Mutating a minibinder against CheD

An arginine on one of the target's helices offers a binder two things at once: a charged tip for acidic side chains and a hydrocarbon stem for nonpolar ones. The target is the probable chemoreceptor glutamine deamidase CheD from Paucidesulfovibrio, and its designed partner is an 85-residue minibinder. However believable they look, the structures and binding effects described here are computed, not measured.

Target sequence: MKDRQRQVMVSDVMLGAGYVCVPAEPSRLCAVVGAGAVVTIWDRRRAVGGMTHYARPFRDPGGPSTAIFAAPAIVTLVRMLLKGGSNAPDLEAHLFGGADNPEAPGYASGMAEDNVRVGLEILEKLHVTRVQRDTGGQRGRKVVFHTATGEVMLAKVERIRGTDWYPQ

Starting binder: MEDEDLVLRVRDVDLIEEDDEDNVYLADVTPEDDEDAEPVFYFVATSEDLEEGDVLEVRRHANGNLDARLRDSDDGISADPVRIV

Modelled complex:
Amino acid sequence: MKDRQRQVMVSDVMLGAGYVCVPAEPSRLCAVVGAGAVVTIWDRRRAVGGMTHYARPFRDPGGPSTAIFAAPAIVTLVRMLLKGGSNAPDLEAHLFGGADNPEAPGYASGMAEDNVRVGLEILEKLHVTRVQRDTGGQRGRKVVFHTATGEVMLAKVERIRGTDWYPQ
Amino acid sequence: MEDEDLVLRVRDVDLIEEDDEDNVYLADVTPEDDEDAEPVFYFVATSEDLEEGDVLEVRRHANGNLDARLRDSDDGISADPVRIV
């Protein structure tokens, strides 16, 4: 069903913490985030984009490096777009998340703030300077990003699952 | 399930971060014997400098765990495929 006159059924791709997605075809990328961060990047020249979801700002020294952590997640997302033909000046990013819920399992004081700060610092270091944000507070967020159009739909919600707040 | 050995050549590498103990890299790798394969991404943490052309020897155990080393190095490394959806 690709007729403009009829709604096209498109599967949503749900990204948990620790995943990166730069799809080959136009897609809707979805995430639920509490204290972690979701970064969307759209290339307005090519009409493509991707998303990553990380949960923690820093790896433990000597430990594994995965996309659970901010730097590996964001660097991978940007590099996949550049390797696909994008240029940094054409990239537009959004960063979502960084809310706190001290009652949730896994709570760590300061982690939410660090997830936001570190994510923004990494984007700047990678020369992605067109950045918007919706961060902080005490409500979780549901994010839907349409990779072809660059549209981001955001809902701040009173309740998300306890395990969505501070994913491990 | 049986253990599986992978031999992967680094085709491109970016330094992600460094600390007092390790450097952390994003590496594009392909099988050593198939340089035309679609590259996959690995995160590599090592105290050594990782460079294009280096070879990763990876053992995937039946339980899903990975052990890795650089060829020609005594030091073990952490190497983990990037989870791509």
């Amino acid at each position: 069903m690709k007729d403009r006159q009829r709604q096209v059924m498109v599967s949503d791709v749900m990204l948990g913490a620790g995943y990166v997605c730069v799809p080959a075809e136009p897609s809707r990328l979805c995430a639920v985030v509490g204290a972690g961060a979701v970064v969307t990047i759209w290339d307005r020249r090519r009409a493509v984009g991707g998303m990553t979801h990380y949960a923690r700002p820093f790896r433990d020294p000597g430990g594994p490096s995965t996309a659970i952590f901010a730097a590996p997640a964001i660097v991978t997302l940007v590099r996949m777009l550049l390797k696909g033909g994008s240029n940094a000046p054409d990239l537009e990013a959004h960063l979502f998340g960084g809310a706190d819920n001290p009652e949730a399992p896994g709570y760590a004081s300061g982690m939410a703030e660090d997830n936001v700060r570190v994510g923004l610092e990494i984007l700047e270091k990678l020369h992605v300077t067109r950045v918007q944000r919706d961060t902080g507070g005490q409500r979780g967020r549901k994010v839907v990003f349409h990779t072809a159009t660059g549209e981001v739909m955001l809902a701040k919600v009173e309740r998300i699952r306890g395990t969505d707040w501070y994913p491990q | 399930m049986e253990d599986e050995d992978l031999v992967l050549r680094v085709r491109d590498v970016d330094l992600i971060e460094e600390d007092d103990e390790d450097n952390v890299y994003l590496a594009d790798v392909t099988p050593e014997d198939d340089e035309d394969a679609e590259p996959v991404f690995y995160f590599v943490a090592t105290s050594e400098d990782l460079e294009e052309g280096d070879v990763l020897e990876v053992r995937r155990h039946a339980n899903g765990n990975l052990d890795a080393r650089l060829r020609d190095s005594d030091d073990g490394i952490s190497a983990d495929p990037v989870r791509i959806v």

That arginine is target R79, which starts out in salt bridges with binder D12, D14 and D28. Binder I16, L26, F41 and F43 lie against the same helix, D19 and D22 pair with R59 in a target loop, and the binder's tail runs beside the target strand carrying V20. Each mutant is compared with the parent, meaning the best design so far.

What does A45Q do on the binder's third strand, where alanine only grazes target R59 and G63? It is predicted to be harmless but no real gain, so the parent stays. Glutamine hydrogen bonds to the backbone of target G63 and S65 and rests against P64, while binder E17 gains a salt bridge to target R59. These polar contacts may do little more than replace bonds to water.

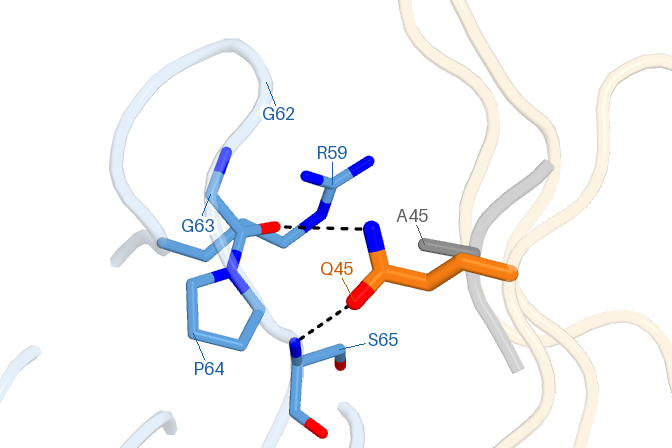
Binder mutation A45Q, with the old side chain in gray, the new one in orange, and target R59, G63, P64 and S65 in blue. Dashes in these pictures mark polar contacts in a single prediction; the text follows the consensus of the predictions, so the two can differ.

How does L26H fare, given that this second-strand leucine lies against target V75, T76 and R79 and hydrogen bonds to R79 through its backbone? Predicted affinity is lower. The mutant cannot be placed reliably on the target, so its contacts are unknown, but a polar ring probably suits this patch less well than leucine does.

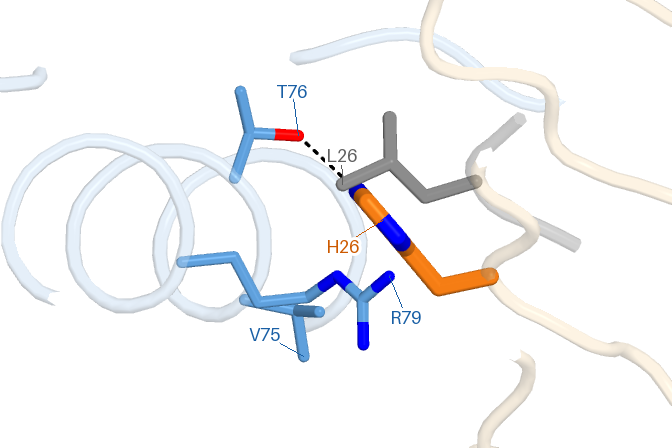
L26H beside target V75, T76 and R79.

Binder E17, on the first strand, lightly brushes target R59, S65, A71 and P72, so what comes of E17W? The mutation is predicted to destabilize the complex, and no dependable bound structure emerges. Tryptophan may be too bulky here, or the negative charge near target R59 may be missed.

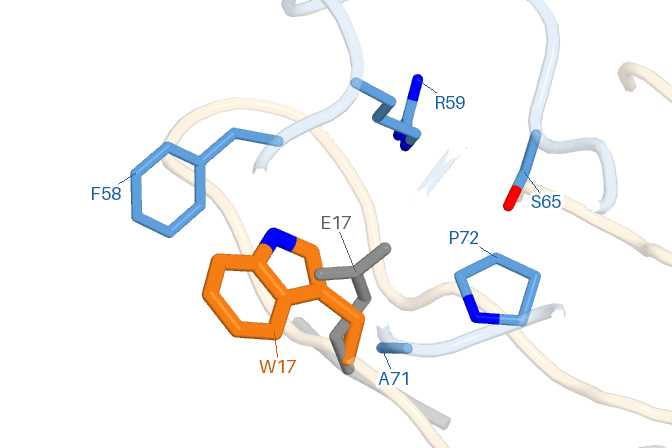
E17W with target F58, R59, S65, A71 and P72.

And E17R, which reverses the charge of that same lightly engaged glutamate? This too is predicted to be harmful, with the binding arrangement left uncertain. Arginine could repel target R59. Both replacements remove an acid and add bulk, however, so charge and size cannot be separated as causes. E17 stays.

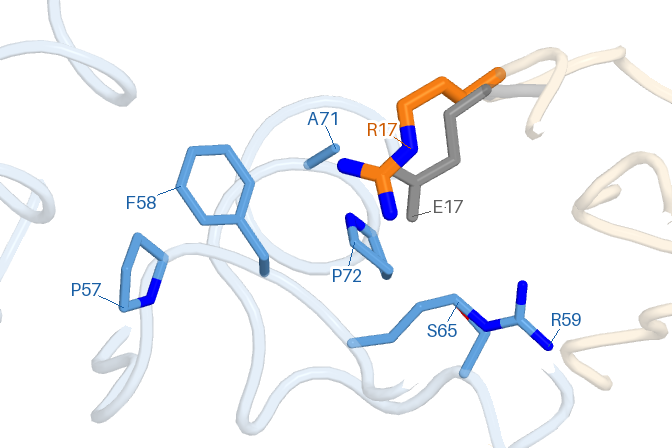
E17R with target R59, S65, A71 and P72.

What happens when D22E lengthens a second-strand acid that forms a salt bridge with target R59? Predicted affinity is about the same, and the parent keeps aspartate. Glutamate makes the same bridge, which suggests that the flexible arginine can accommodate either length as long as the charge is there.

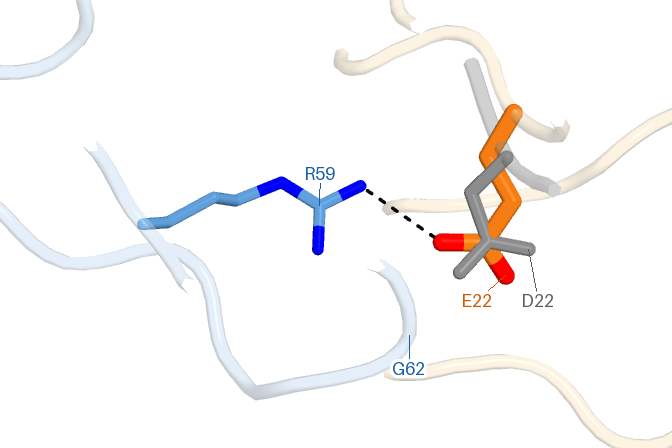
D22E near target R59 and G62.

The binder's last residue sits against target V13, Y19 and C21 and shares a backbone hydrogen bond with V20. What is the effect of V85F? It is predicted to be roughly neutral and is not kept. Phenylalanine retains the side-chain contacts and also reaches target L15, but the bond to V20 is gone. The gain and the loss may offset each other.

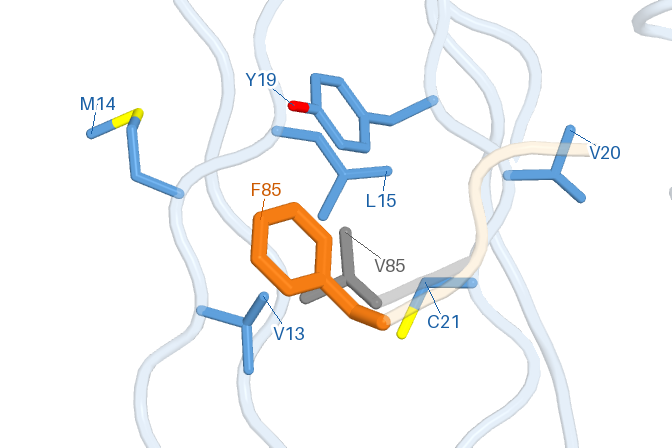
V85F among target V13, L15, Y19, V20 and C21.

What about L26F, which puts an aromatic ring in place of the leucine touching target V75, T76 and R79? It is predicted to destabilize the complex, and the binder has no trustworthy placement. Since phenylalanine is nonpolar, greasiness alone seems insufficient. Together with the histidine result, this hints that the site prefers leucine's shape to a flat ring.

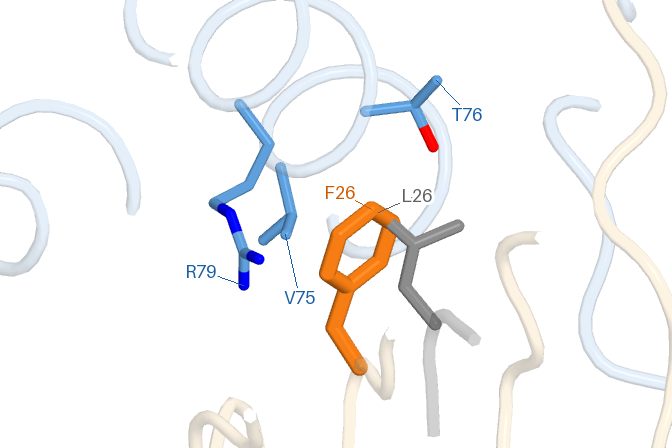
L26F beside target V75, T76 and R79.

Does I16V matter, trimming the first-strand isoleucine that contacts target A71, P72 and V75? The trim is predicted to be harmless, though it offers no reason to change the parent. Valine reaches the same residues, so a smaller branched hydrocarbon apparently covers this nonpolar end of the helix adequately.

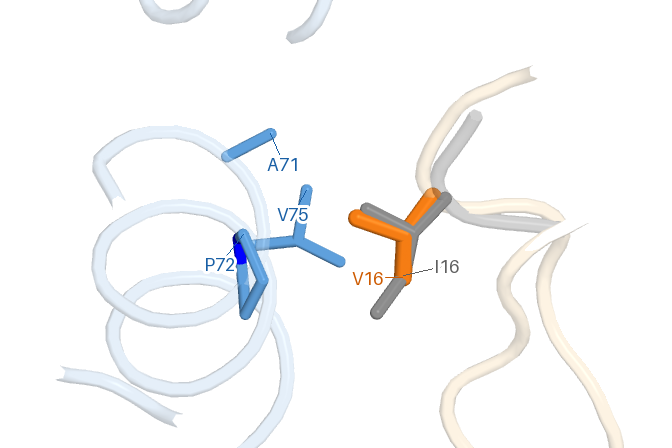
I16V with target A71, P72 and V75.

What does A27E do at a second-strand position with no lasting target contact? Predicted affinity is lower, and the mutant's position on the target is uncertain. The contacts do not explain this. One possibility is that a larger, charged residue disturbs the binder's own strand between L26 and D28.

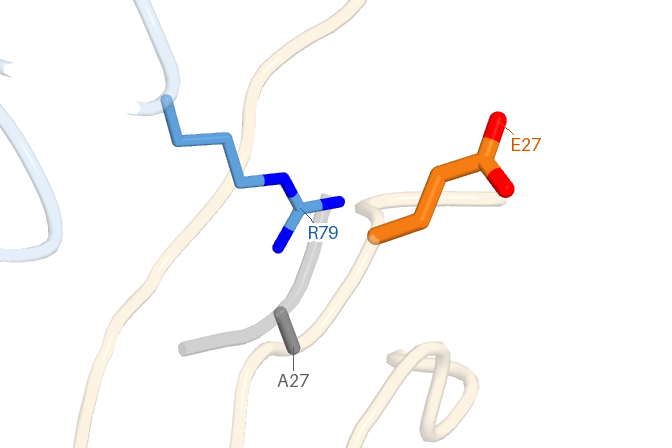
A27E near target R79, with the mutant laid onto the parent's pose.

How does V85I compare with the terminal valine, which touches target V13, Y19 and C21 and bonds to the V20 backbone? Predicted affinity hardly moves, and valine remains. Isoleucine meets the same side chains but lacks the backbone bond. Losing that bond evidently need not be costly, perhaps because the extra nonpolar surface compensates.

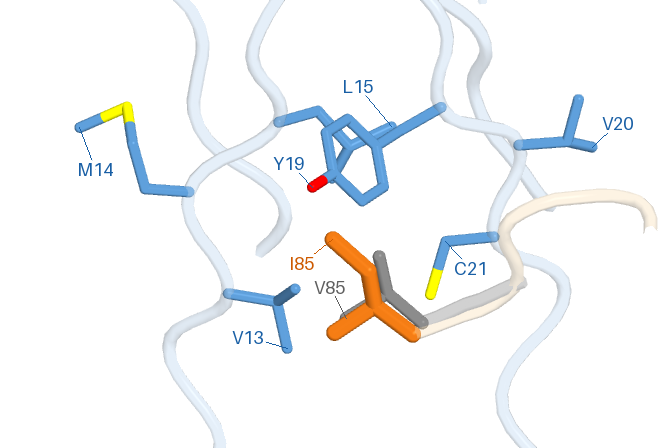
V85I among target V13, Y19, V20 and C21.

What if I16E puts an acid where isoleucine meets target A71, P72 and V75? The mutation is predicted to be harmful, and no reliable complex is obtained. Those target side chains offer a carboxylate nothing in return for the water it would shed. With valine tolerated, nonpolar character seems to count for more here than exact size.

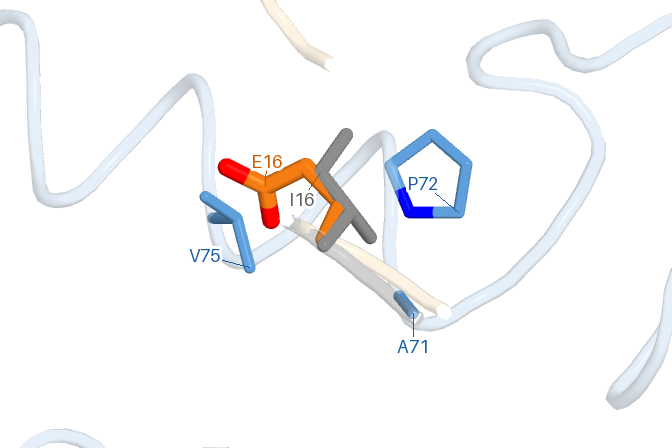
I16E overlaid on the parent's pose, with target A71, P72 and V75.

Binder D14, on the first strand, both leans on target R79 and forms a salt bridge with it. What follows from D14I? It is predicted to stabilize the complex, and this mutant becomes the parent. Isoleucine gives up the bridge but stays against R79. With binder D12 and D28 nearby to answer the charge, a hydrocarbon along the arginine's stem may be worth more than another acid. Isoleucine also generally suits a strand better than aspartate does.

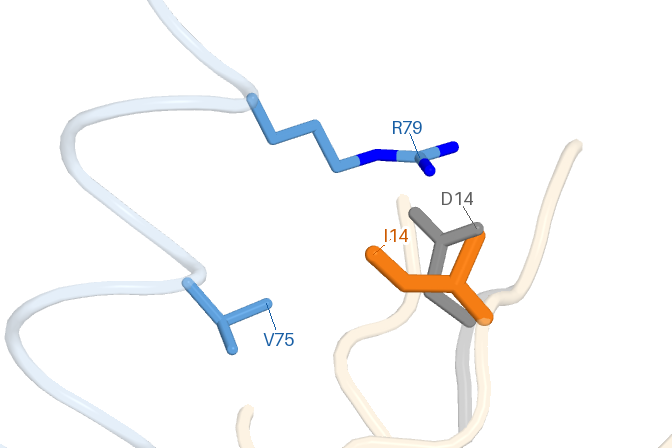
D14I beside target V75 and R79.

How does V82Q fare in the binder's tail, where valine makes only glancing contact with target T76? Predicted affinity is far lower, and no bound arrangement can be trusted. So light a contact does not account for so large an effect. Valine may help seat the tail in a space that a longer, polar side chain fits poorly.

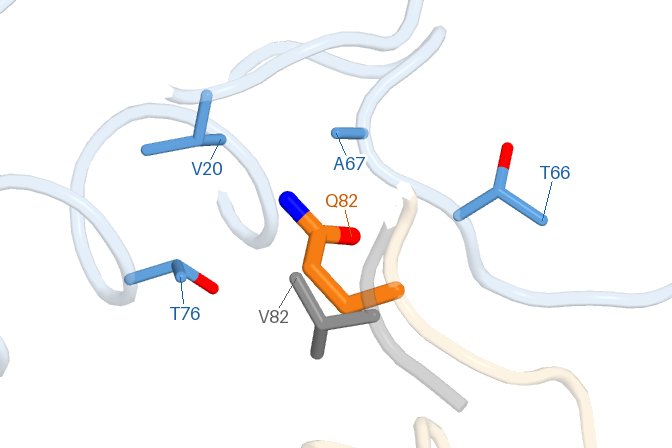
V82Q with target V20, T66, A67 and T76.

In the current parent, the terminal valine touches target V13, L15, Y19 and C21 and bonds to the V20 backbone. What does V85L change? It is predicted to be helpful and is carried forward, making the parent D14I+V85L. Leucine preserves all these contacts, including the backbone bond that phenylalanine and isoleucine lose. As the partners are unchanged, the likely reason is a better fit among them with the backbone still in place.

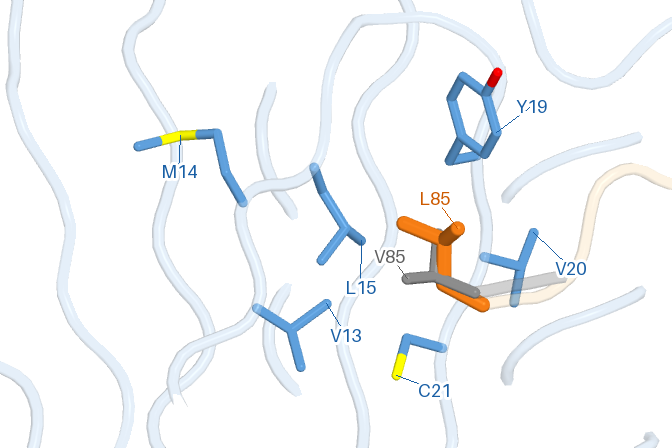
V85L among target V13, L15, Y19, V20 and C21.

What comes of D80H on the binder's sixth strand, where aspartate just skims target P64 and S65? Predicted affinity is essentially unchanged, so D80 stays. Histidine settles against target P64, as glutamine at binder position 45 does. Neither brings a gain, suggesting that extra contact with this loop proline is worth little.

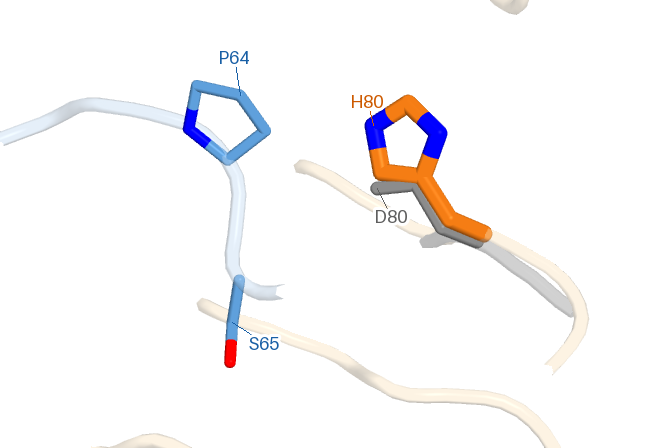
D80H near target P64 and S65.

What about L85Y, replacing the leucine that nestles among target V13, L15, Y19 and C21 and bonds to V20? It is predicted to destabilize the complex severely. Tyrosine keeps the side-chain contacts and hydrogen bonds to the backbone of target M14, but loses the V20 bond. Phenylalanine also loses that bond yet matches valine in an earlier parent, so neither the ring nor the lost bond is a full explanation. The hydroxyl may be costly to accommodate, and leucine sets a higher standard than valine.

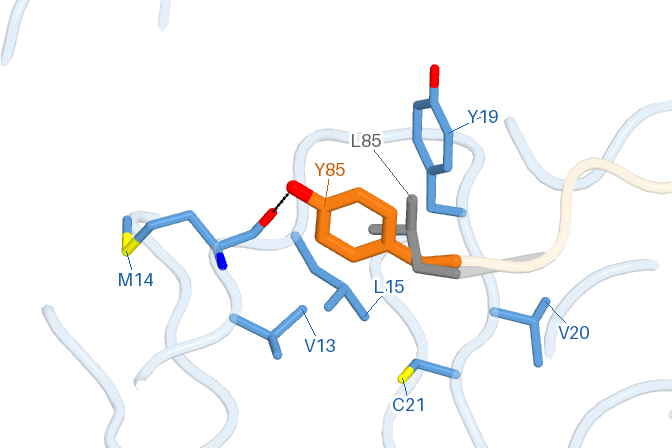
L85Y among target V13, M14, L15, Y19, V20 and C21.

What does L26K do, with the parent's leucine now resting on target T76 and R79? This mutation is predicted to be very harmful. Lysine holds on to T76 but not R79, and binder F41 loses contact with target K83. A positive charge is probably unwelcome near R79 and K83, and lysine, like the rings tried here, lacks leucine's compact branched shape.

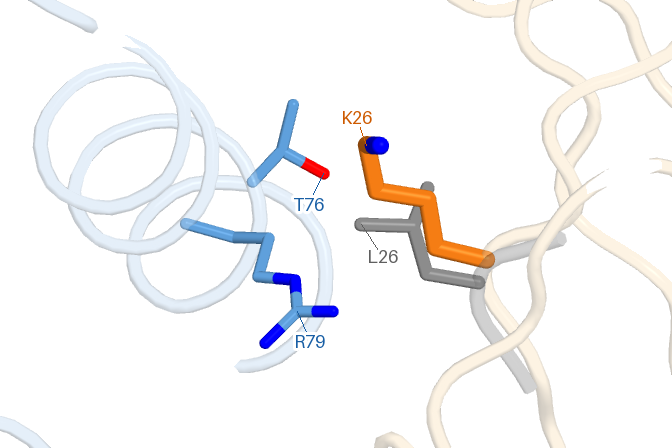
L26K beside target T76 and R79.

How does F43L fare on the third strand, where phenylalanine lies across target S65, T66, A67 and P72? Predicted affinity is higher, and the mutation is kept. Leucine touches S65, T66 and P72 but no longer A67. Elsewhere, binder D12 gains a salt bridge to target K83, binder D28 regains one to R79, and binder L26 again meets V75, while binder I16 leaves A71. The smaller side chain may let the binder's sheet settle more favorably against the helix.

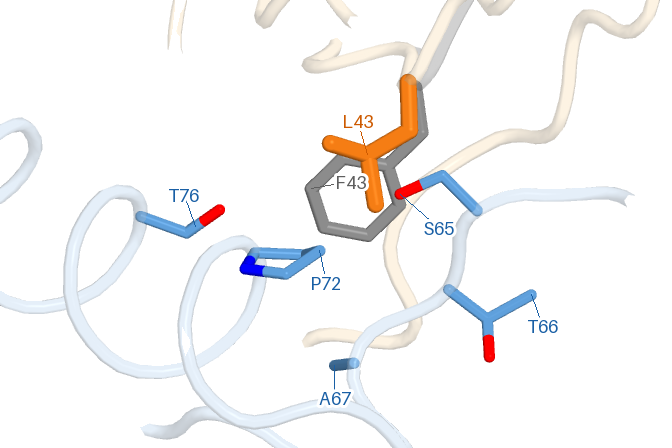
F43L with target S65, T66, A67, P72 and T76.

The best design overall is D14I+F43L+V85L. Its predicted affinity is far higher than that of the starting binder, and its interface is modelled with confidence.

Final binder: MEDEDLVLRVRDVILIEEDDEDNVYLADVTPEDDEDAEPVFYLVATSEDLEEGDVLEVRRHANGNLDARLRDSDDGISADPVRIL

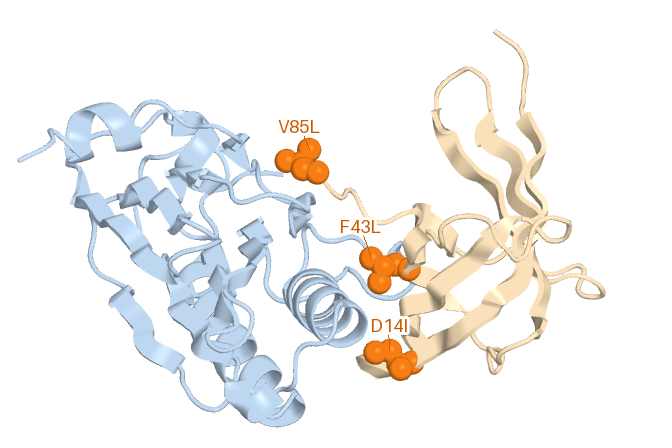
The final complex, with the target in pale blue, the binder in pale orange, and the side chains changed by D14I+F43L+V85L as orange spheres.

What, then, does this target want from a binder? Along the helix from target P72 to K83, the predictions favor mostly medium-sized, branched hydrocarbons: isoleucine at binder position 14, isoleucine or valine at 16, and leucine at 26 and 43. Binder F41 and I84 add cover for target M80, though neither is varied. Acids border this nonpolar patch, with binder D12 and D28 pairing with target R79 and K83, and binder D19 and D22 with target R59. Either acid serves at 22.

In the binder's tail, the predictions favor keeping V82 against target T76 and placing leucine at 85 among target V13, L15, Y19 and C21, with the backbones of binder R83 and L85 bonded to target V20. They argue against rings or lysine at binder position 26, glutamate at 16 or 27, tryptophan or arginine at 17, glutamine at 82 and tyrosine at 85. Added contacts around target P64 bring no predicted benefit, whereas each predicted gain comes from placing a branched, nonpolar side chain at a position already in the interface.